# A Minibinder for a Streptacidiphilus VOC Family Protein

A valine flanked by two glycines sits in a loop of the target, a VOC family protein from Streptacidiphilus. Small, largely nonpolar residues surround it, with a lysine and a glutamate nearby. The binder was a helical protein of 80 residues. Every structure and binding outcome here was computed by a model, not measured.

Target sequence: MALVLRYATIPVRDVVMMAKFWSAAVDGSAVGAGVGALVRFEEEDVDGPGLLLPESPDAAPCDTGLAFRPMAGTLKAETVRLIDLGAQIVRKVHRGFGLGEVILADPEGNTFTLVSSAGEVRAFEESEDGPGADQDPGFWADADHTPHRSTAGSVSVVLDESARD

Starting binder: SKYDELGTTEEEQREVIRVHTEFVLERAIGLNSKVAAELKELLKMIDNKEPPDKLVKAFKDIDAKYGVLSLFKNGAPLNQ

Folding the sequences together gives this model.
């Protein structure tokens, strides 16, 4: 038997606003009370993973350590959707050929990472013409570039034998 | 209540309060028996279907006394 992720915690100042943001971001459900909120990724899976959003009036923004992949579509399209929900871009990292990751902040400044979708990676790997021009050059124009890294920008996602920067 | 925007029923509010209380209780056991005892009493109030406003007040009183919000992040020691 293996481990199951139960809860990730993100302390919040505005419970209702943050529950709405996160439930919309993960296409899940939210319930709330004066102590905080509970966001479920799948409403019917009561034992499945969720976000615990405790109300913390003095919460400082933190790095959540969470990395997400779009369920469908593209990294760019999901970034735009999340901005429309209230997120902000903190940093973009272009790894070439239109692939990469975006560090985003939720409406209260907590950071998380959005990476290229599995479909985007597969489409690049299956290209018969090989590497072409970078896709979406305007989106990546202000990005940092870190080719040759096998890891996402979050240390918590990938084991690294070298010392960190 | 502002939680009407989420569509949260009174029973769902009790469930949210229960989940938060159980989360911190699990981490408080072995660290501070007084905190654990008070959180267990809160769970009894939830089981007895006390009004959510009363349950929220009870949780916040426990947090004001012991600083239990820190237990949501990583099991850090409680404030005194």
């Amino acid at each position: 038997m293996a481990l199951v992720l139960r809860y990730a915690t993100i302390p919040v100042r505005d419970v209702v606003m943050m529950a709405k943001f996160w439930s919309a971001a993960v296409d899940g459900s939210a319930v709330g009370a004066g102590v905080g909120a509970l966001v479920r990724f799948e409403e019917e899976d009561v034992d499945g993973p969720g976000l615990l959003l405790p109300e913390s009036p003095d919460a400082a923004p933190c790095d959540t350590g969470l990395a997400f992949r779009p369920m469908a579509g593209t990294l760019k399209a999901e970034t735009v959707r999340l901005i429309d929900l209230g997120a902000q871009i903190v940093r973009k990292v272009h790894r070439g050929f239109g692939l990469g990751e975006v560090i985003l902040a939720d409406p209260e400044g907590n950071t998380f990472t959005l990476v290229s979708s599995a479909g985007e990676v597969r489409a690049f790997e299956e290209s018969e013409d090989g590497p072409g021009a970078d896709q979406d050059p305007g989106f990546w124009a202000d990005a940092d570039h870190t080719p040759h890294r096998s890891t996402a920008g979050s240390v918590s996602v990938v084991l690294d034998e070298s010392a960190r920067d | 209540s502002k939680y009407d925007e989420l569509g949260t029923t009174e029973e769902e509010q009790r469930e949210v309060i229960r989940v938060h209380t159980e989360f911190v209780l699990e981490r408080a056991i072995g660290l501070n028996s007084k905190v654990a005892a008070e959180l267990k009493e809160l769970l009894k109030m939830i089981d007895n279907k006390e009004p959510p406003d009363k349950l929220v007040k009870a949780f916040k009183d426990i947090d004001a006394k012991y600083g239990v919000l820190s237990l949501f992040k990583n099991g850090a020691p409680l404030n005194q």

Each design was made from, and compared with, the working design, meaning the best so far. All mutations were in the binder.

## Design 1: V16->Y and F23->N

In the binder's second helix, V16 lay against target V31, G32, A33 and A37, while F23 touched target L52. Computed binding fell steeply. The model found no reliable placement for the binder. Tyrosine may have been too large for the valine's space, and asparagine too polar for a leucine neighbor.

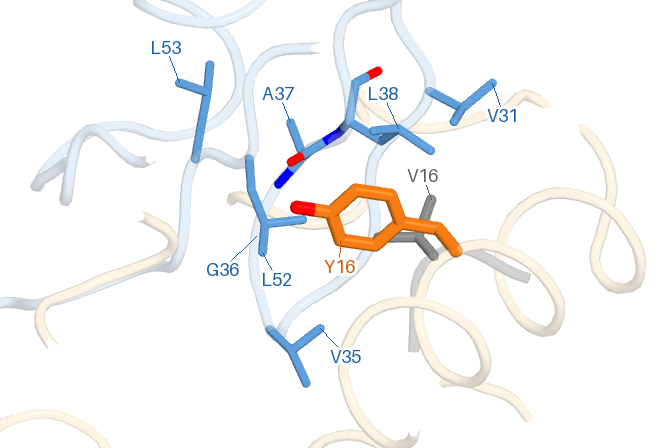
V16->Y overlaid on the earlier pose near target V31, A37 and L38, with the old side chain gray, the new one orange and target residues blue. In every panel, a dashed line is a polar contact in that particular model; only those that persist from model to model count as bonds in the text.

## Design 2: F59->W and L69->V

F59, in the fourth helix, rested on target V35; L69, in the fifth, only grazed target E55 and S56. The pair was computed to be favorable, and this became the working design.

W59 stayed on target V35, and V69 settled against target S56. Binder V19 gained target L52 as H20 lost it, and binder Y3 gave up its hydrogen bond to target G34. The larger ring may have covered V35 better, or the shorter side chain may have fitted better beside S56.

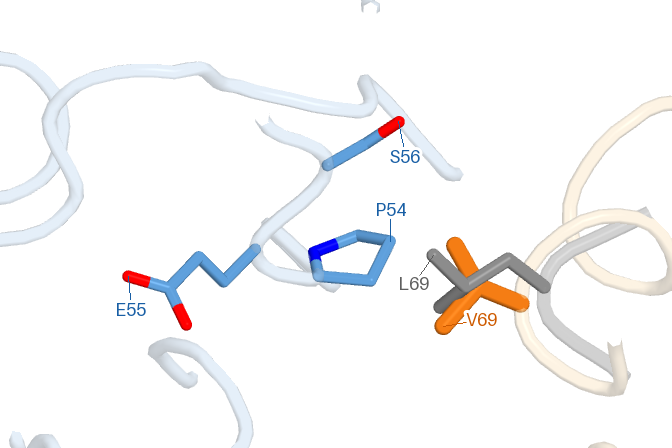
L69->V beside target P54, E55 and S56.

## Design 3: L6->S and V16->L

L6, in the first helix, met the target helix at V16, A19 and K20, while binder V16 lay along target V31 to A33 and A37. This design was predicted to bind much more weakly.

Binder L16 additionally reached target L38, but S6 made no lasting contact, and binder E5 lost its salt bridge to target K20. Serine was probably too short and polar to hold the helices together.

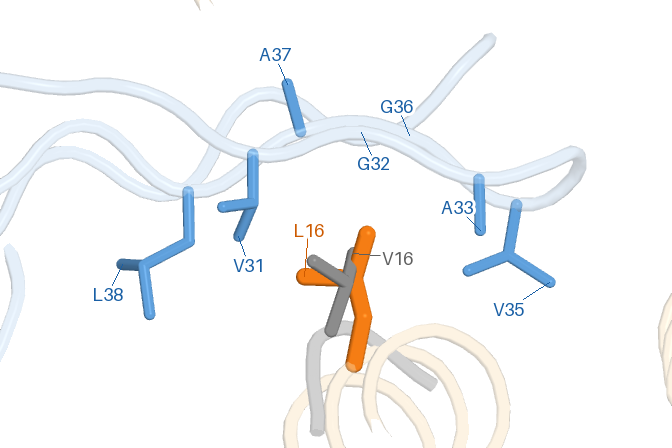
V16->L among target V31, G32, A33, A37 and L38.

## Design 4: L6->F and F23->L

L6 leaned on the target helix, and F23 in the working design spanned target Y7, T9 and L52. By the model, the variant was far less likely to bind.

F6 kept the leucine's partners and added target A30. L23, however, only brushed target T9 and L52, and binder F72 lost its backbone hydrogen bond to T9. Leucine apparently lacked the reach of the ring at 23, although F6 may also have fitted poorly.

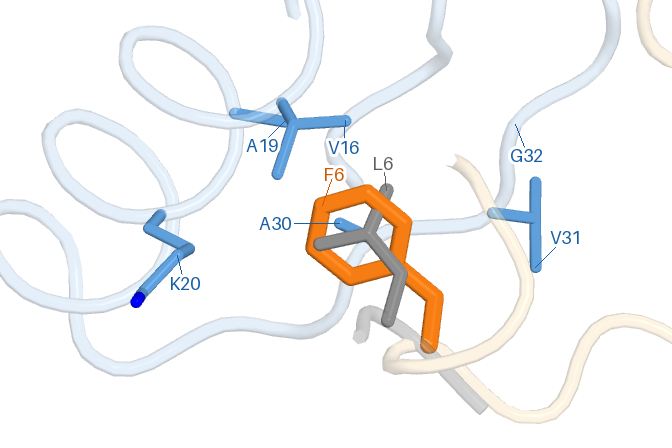
L6->F near target V16, A19, K20 and A30.

## Design 5: H20->F and W59->F

H20, in the second helix, touched target V35, G36, A37 and P54, and W59 covered target V35. Computed binding was essentially unchanged, so the working design stayed.

F20 extended to target L52 and L53, while F59 still met V35. A gain at 20 may have been offset by the smaller ring at 59, or neither change may have mattered much.

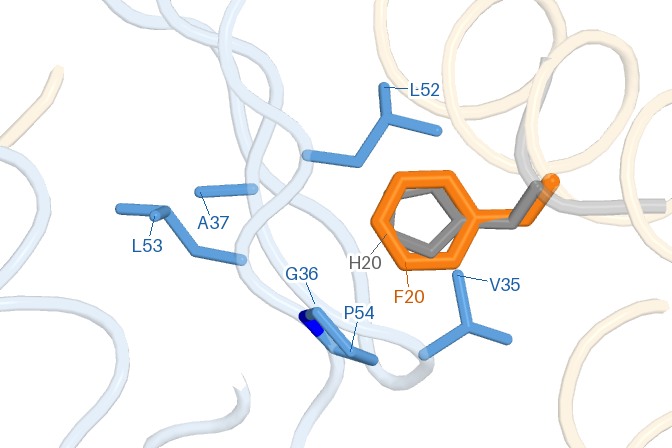
H20->F between target V35 to A37 and L52 to P54.

## Design 6: Q13->D and V56->E

Q13, in the second helix, contacted target A33, and V56, in the fourth, contacted target G34. Computed binding went down.

D13 still touched A33, and E56 formed a hydrogen bond to the G34 backbone, but binder T8 lost its bond to target G32. Placing carboxylates against an uncharged surface probably cost more in displaced water than the new bond repaid.

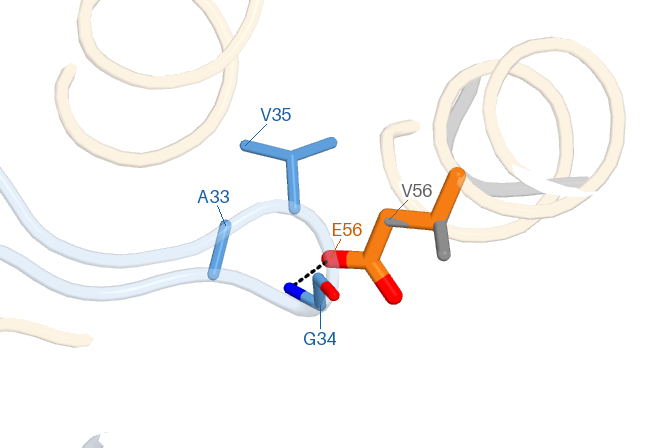
V56->E beside target A33, G34 and V35.

## Design 7: V56->A and F72->K

V56 adjoined target G34. F72, in the fifth helix, lay on target T9, L52 and P54 and made a backbone hydrogen bond to T9. The mutations were computed to be unfavorable.

A56 kept its contact, whereas K72 had no stable partner. Losing the ring from this largely nonpolar patch was the likelier cause.

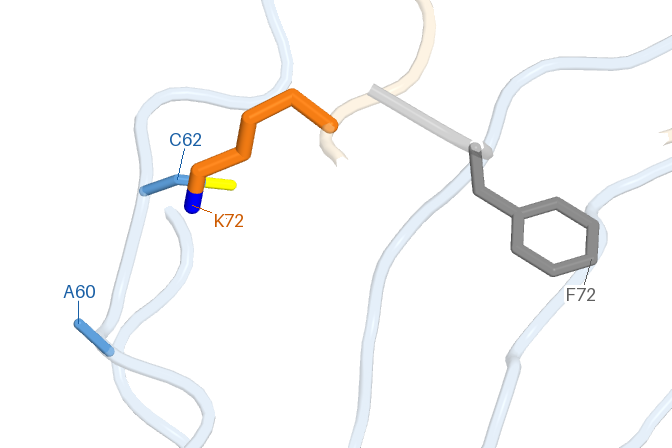
F72->K, with the old binder overlaid on the new pose and target A60 and C62 drawn.

## Design 8: Y3->W and F23->L

Y3, in the first helix, fitted between target V15 and V16 and the G32 to G34 stretch, hydrogen bonding to the A33 backbone. F23 covered target Y7, T9 and L52. Weaker binding was predicted.

W3 retained the tyrosine's neighbors but not its hydrogen bond. As in design 4, L23 made only glancing contact and the bond from binder F72 to target T9 disappeared. Either loss could have contributed.

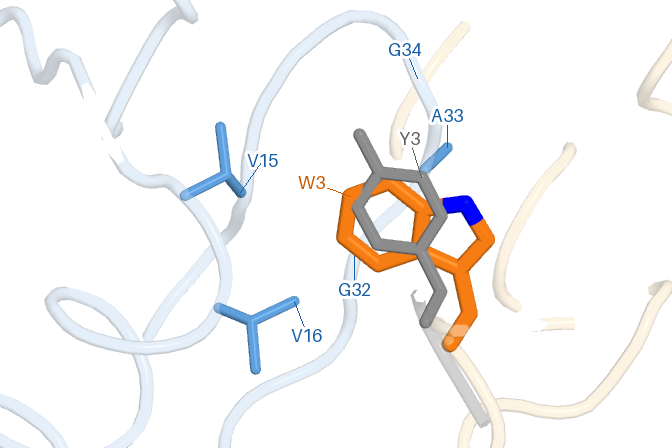
Y3->W among target V15, V16 and G32 to G34.

## Design 9: L6->A and V69->D

L6 touched target V16, A19 and K20, and V69 touched target S56. Computed binding dropped sharply.

A6 lost hold of the target, D69 scarcely reached S56, and the binder shifted. Binder Y3 moved toward target A19 and K20, abandoning its bond to target A33. This suggested that leucine had helped position the first helix, though D69, near target E55, may have added repulsion.

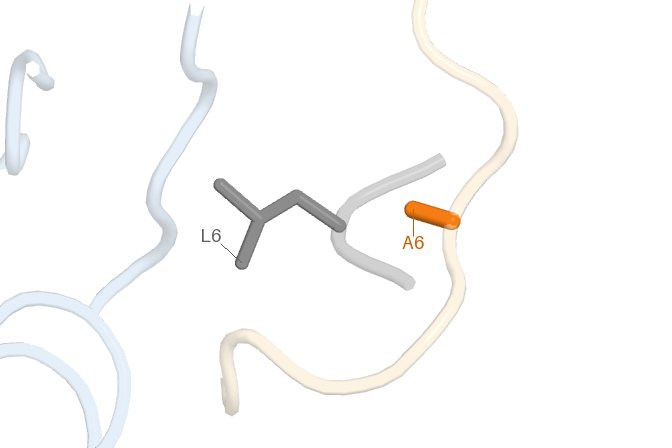
L6->A, with the old binder overlaid on the new pose and no target residue near enough to draw.

## Design 10: E12->L and K73->V

E12, in the second helix, touched target V31, while K73, in a loop, skimmed target P11. The model found this design about as likely to bind, and it was not adopted.

L12 and V73 made much the same contacts as their predecessors. Both positions seemed too peripheral to reward a nonpolar side chain.

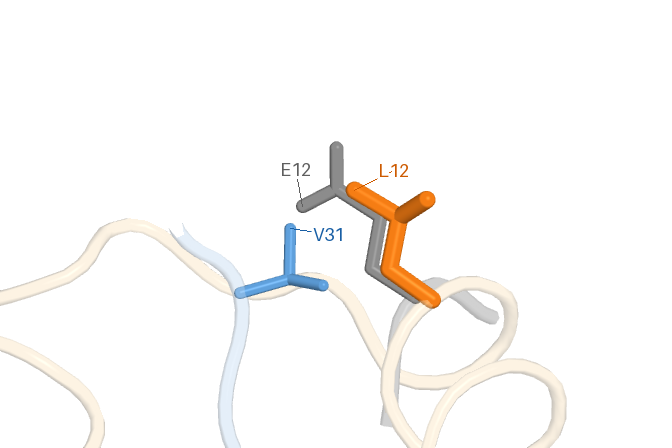
E12->L next to target V31.

## Design 11: K2->E and H20->A

K2, in the first helix, rested against target V16, and H20 bridged target V35 to A37 and P54. The variant was less likely to bind, by the model.

E2 made only faint contact, A20 hardly reached target V35, and binder F23 lost target Y7. Removing the ring at 20 probably left a gap in the interface.

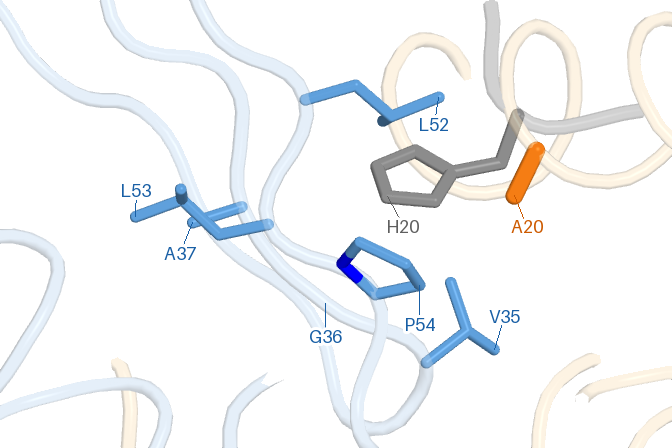
H20->A facing target V35 to A37 and L52 to P54.

## Design 12: H20->F and V68->I

H20 sat between the target's V35 loop and P54; V68, in the fifth helix, had no consistent target contact. This design was predicted to bind more tightly and became the working design.

F20 again added target L52 and L53, suiting a nonpolar ring to nonpolar neighbors. I68 stayed off the target, so any contribution was presumably indirect. Because H20->F had brought no net gain in design 5, the improvement may have depended on keeping W59 or adding I68.

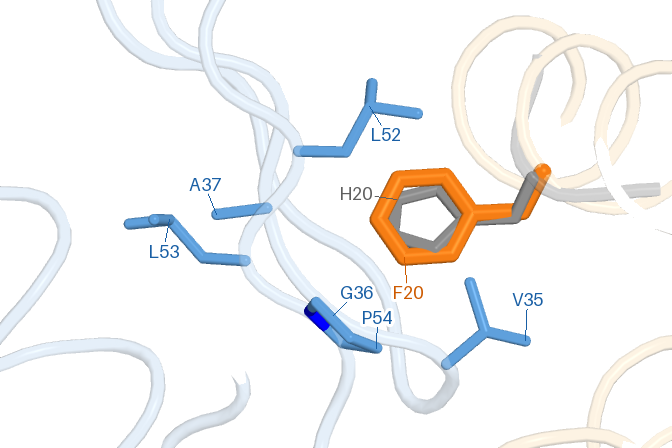
H20->F with target V35, G36, A37, L52, L53 and P54.

## Design 13: L6->T and K73->R

L6 contacted the target helix, and K73 now rested on target P11. Predicted binding declined.

T6 made no persistent contact, and R73 only grazed target T9. As with serine at 6, the salt bridge from binder E5 to target K20 vanished, again suggesting that a short polar residue could not seat the first helix.

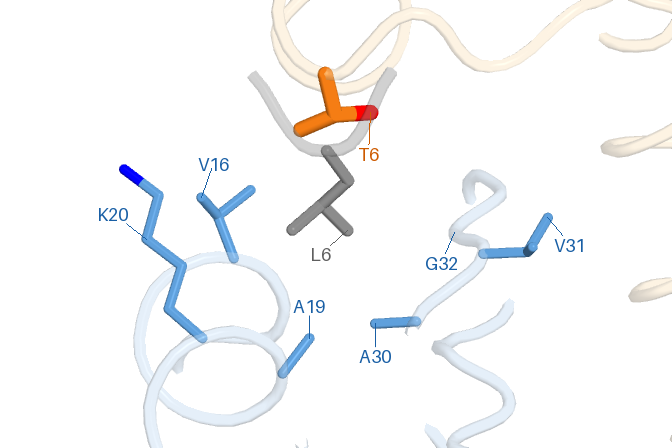
L6->T near target V16, A19 and K20.

## Design 14: E12->L and I17->R

E12 touched target V31, while I17, also in the second helix, lay against target A33 and V35. The combination was computed to be strongly unfavorable.

No trustworthy pose emerged. Since E12->L had been tolerated in design 10, suspicion fell on R17, a long, charged side chain at a nonpolar contact.

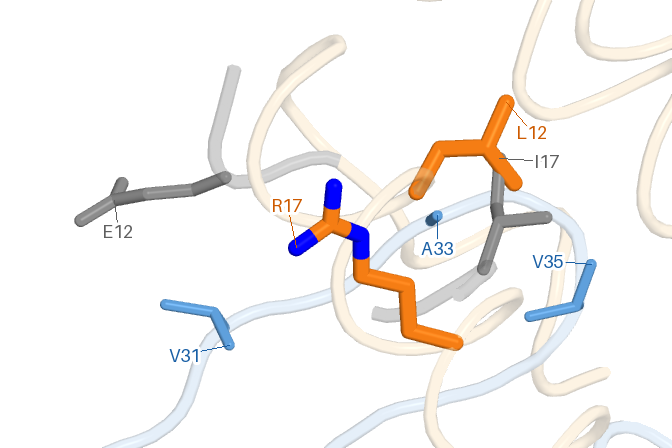
I17->R and E12->L overlaid on the earlier pose near target V31, A33 and V35.

## Design 15: I17->F and F20->Q

I17 met target A33 and V35, and F20 spanned target V35 to A37 and L52 to P54. Much weaker binding was predicted.

F17 kept the same partners. Q20 hydrogen bonded to the target V35 backbone but lost G36, A37, L52 and L53. The bond was probably poor compensation for the ring's coverage, though crowding by F17 could not be excluded.

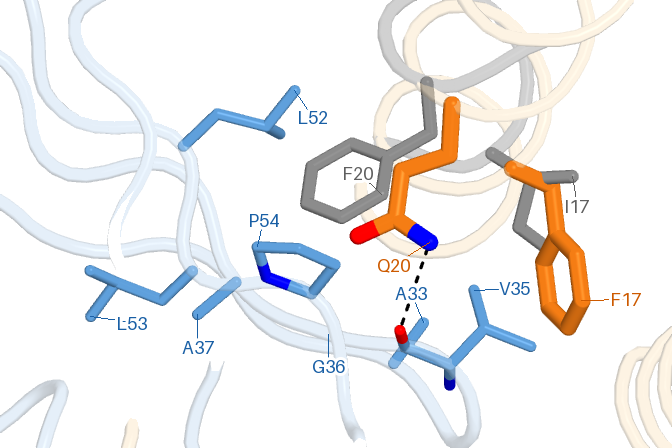
F20->Q and I17->F around target A33, V35, L52 and P54.

## Design 16: Y3->H and F20->I

Y3 lay beside target V15 and V16 and bonded to the A33 backbone, while F20 joined the target's V35 loop to its L52 strand. Computed binding went far down.

H3 no longer held the target. I20 kept target V35, G36 and L52 but lost A37, L53 and P54. Both replacements appeared too small, and nonpolar character alone did not preserve the contacts at 20.

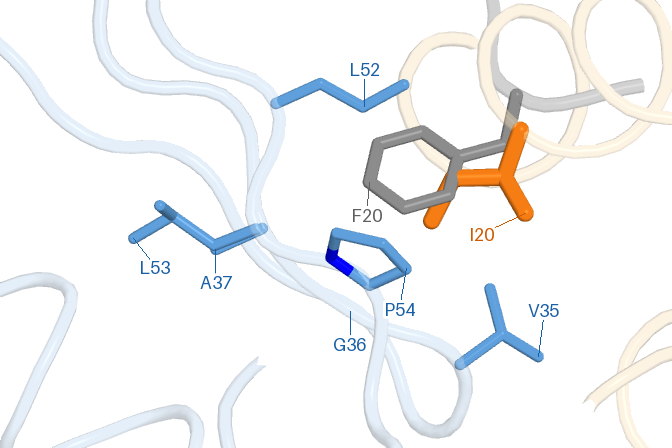
F20->I between target V35 to A37 and L52 to P54.

## Design 17: L6->R and W59->K

L6 lay against target V16, A19 and K20, and W59 against target V35. The model made this design much less likely to bind.

K59 still touched V35, but R6 found no steady partner, the binder shifted, and binder Y3 lost its bond to target A33. Arginine probably suited neither the nonpolar patch nor the positive charge of target K20.

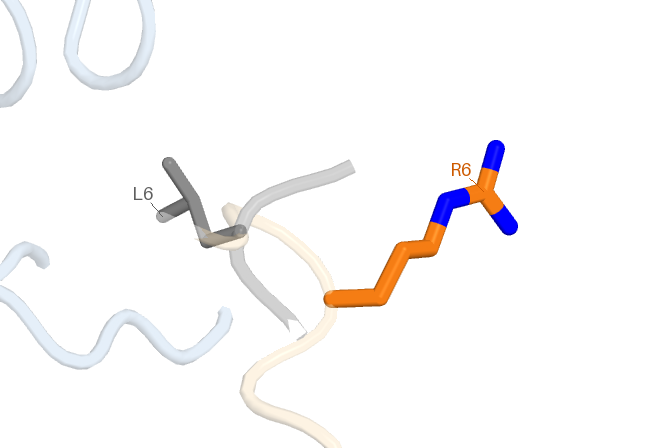
L6->R, with the old binder overlaid on the new pose and no target residue within drawing range.

## What the target wants from a binder

Design 12 was the best overall, carrying H20->F, F59->W, V68->I and L69->V. Its modelled interface was confident, and it was predicted to bind far more tightly than the starting binder.

Final binder: SKYDELGTTEEEQREVIRVFTEFVLERAIGLNSKVAAELKELLKMIDNKEPPDKLVKAWKDIDAKYGIVSLFKNGAPLNQ

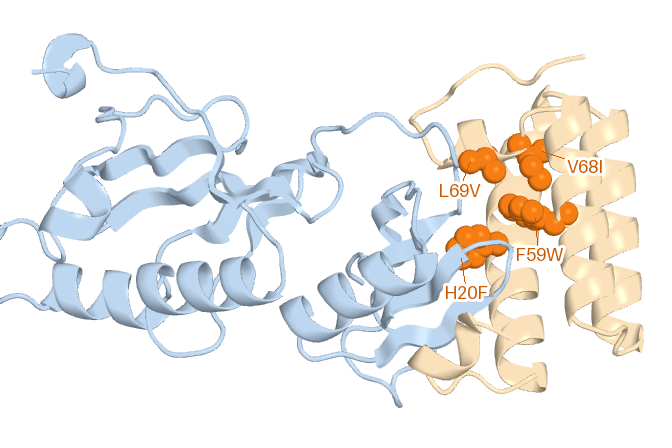
The final complex, with the target pale blue, the binder pale orange and side chains changed from the start as orange spheres.

Mutations came in pairs, so individual roles remained inferences. The predictions favored aromatic rings at binder positions 20, 23 and 72, covering the surface around target L52 and P54, with W59 on target V35. Compact nonpolar residues, binder V16 and I17, suited the stretch from target V31 to V35. In the first helix, the predictions favored Y3, bonded to the target A33 backbone, and L6 against the target helix, supported by E5 pairing with target K20. Every design that replaced L6 lost computed binding.

Binder positions 12 and 73 appeared more tolerant. The predictions argued against shrinking the aromatic side chains at 3, 20 and 23, against bulk at 16, and against placing charge on the site's nonpolar parts, even when a new hydrogen bond came with it.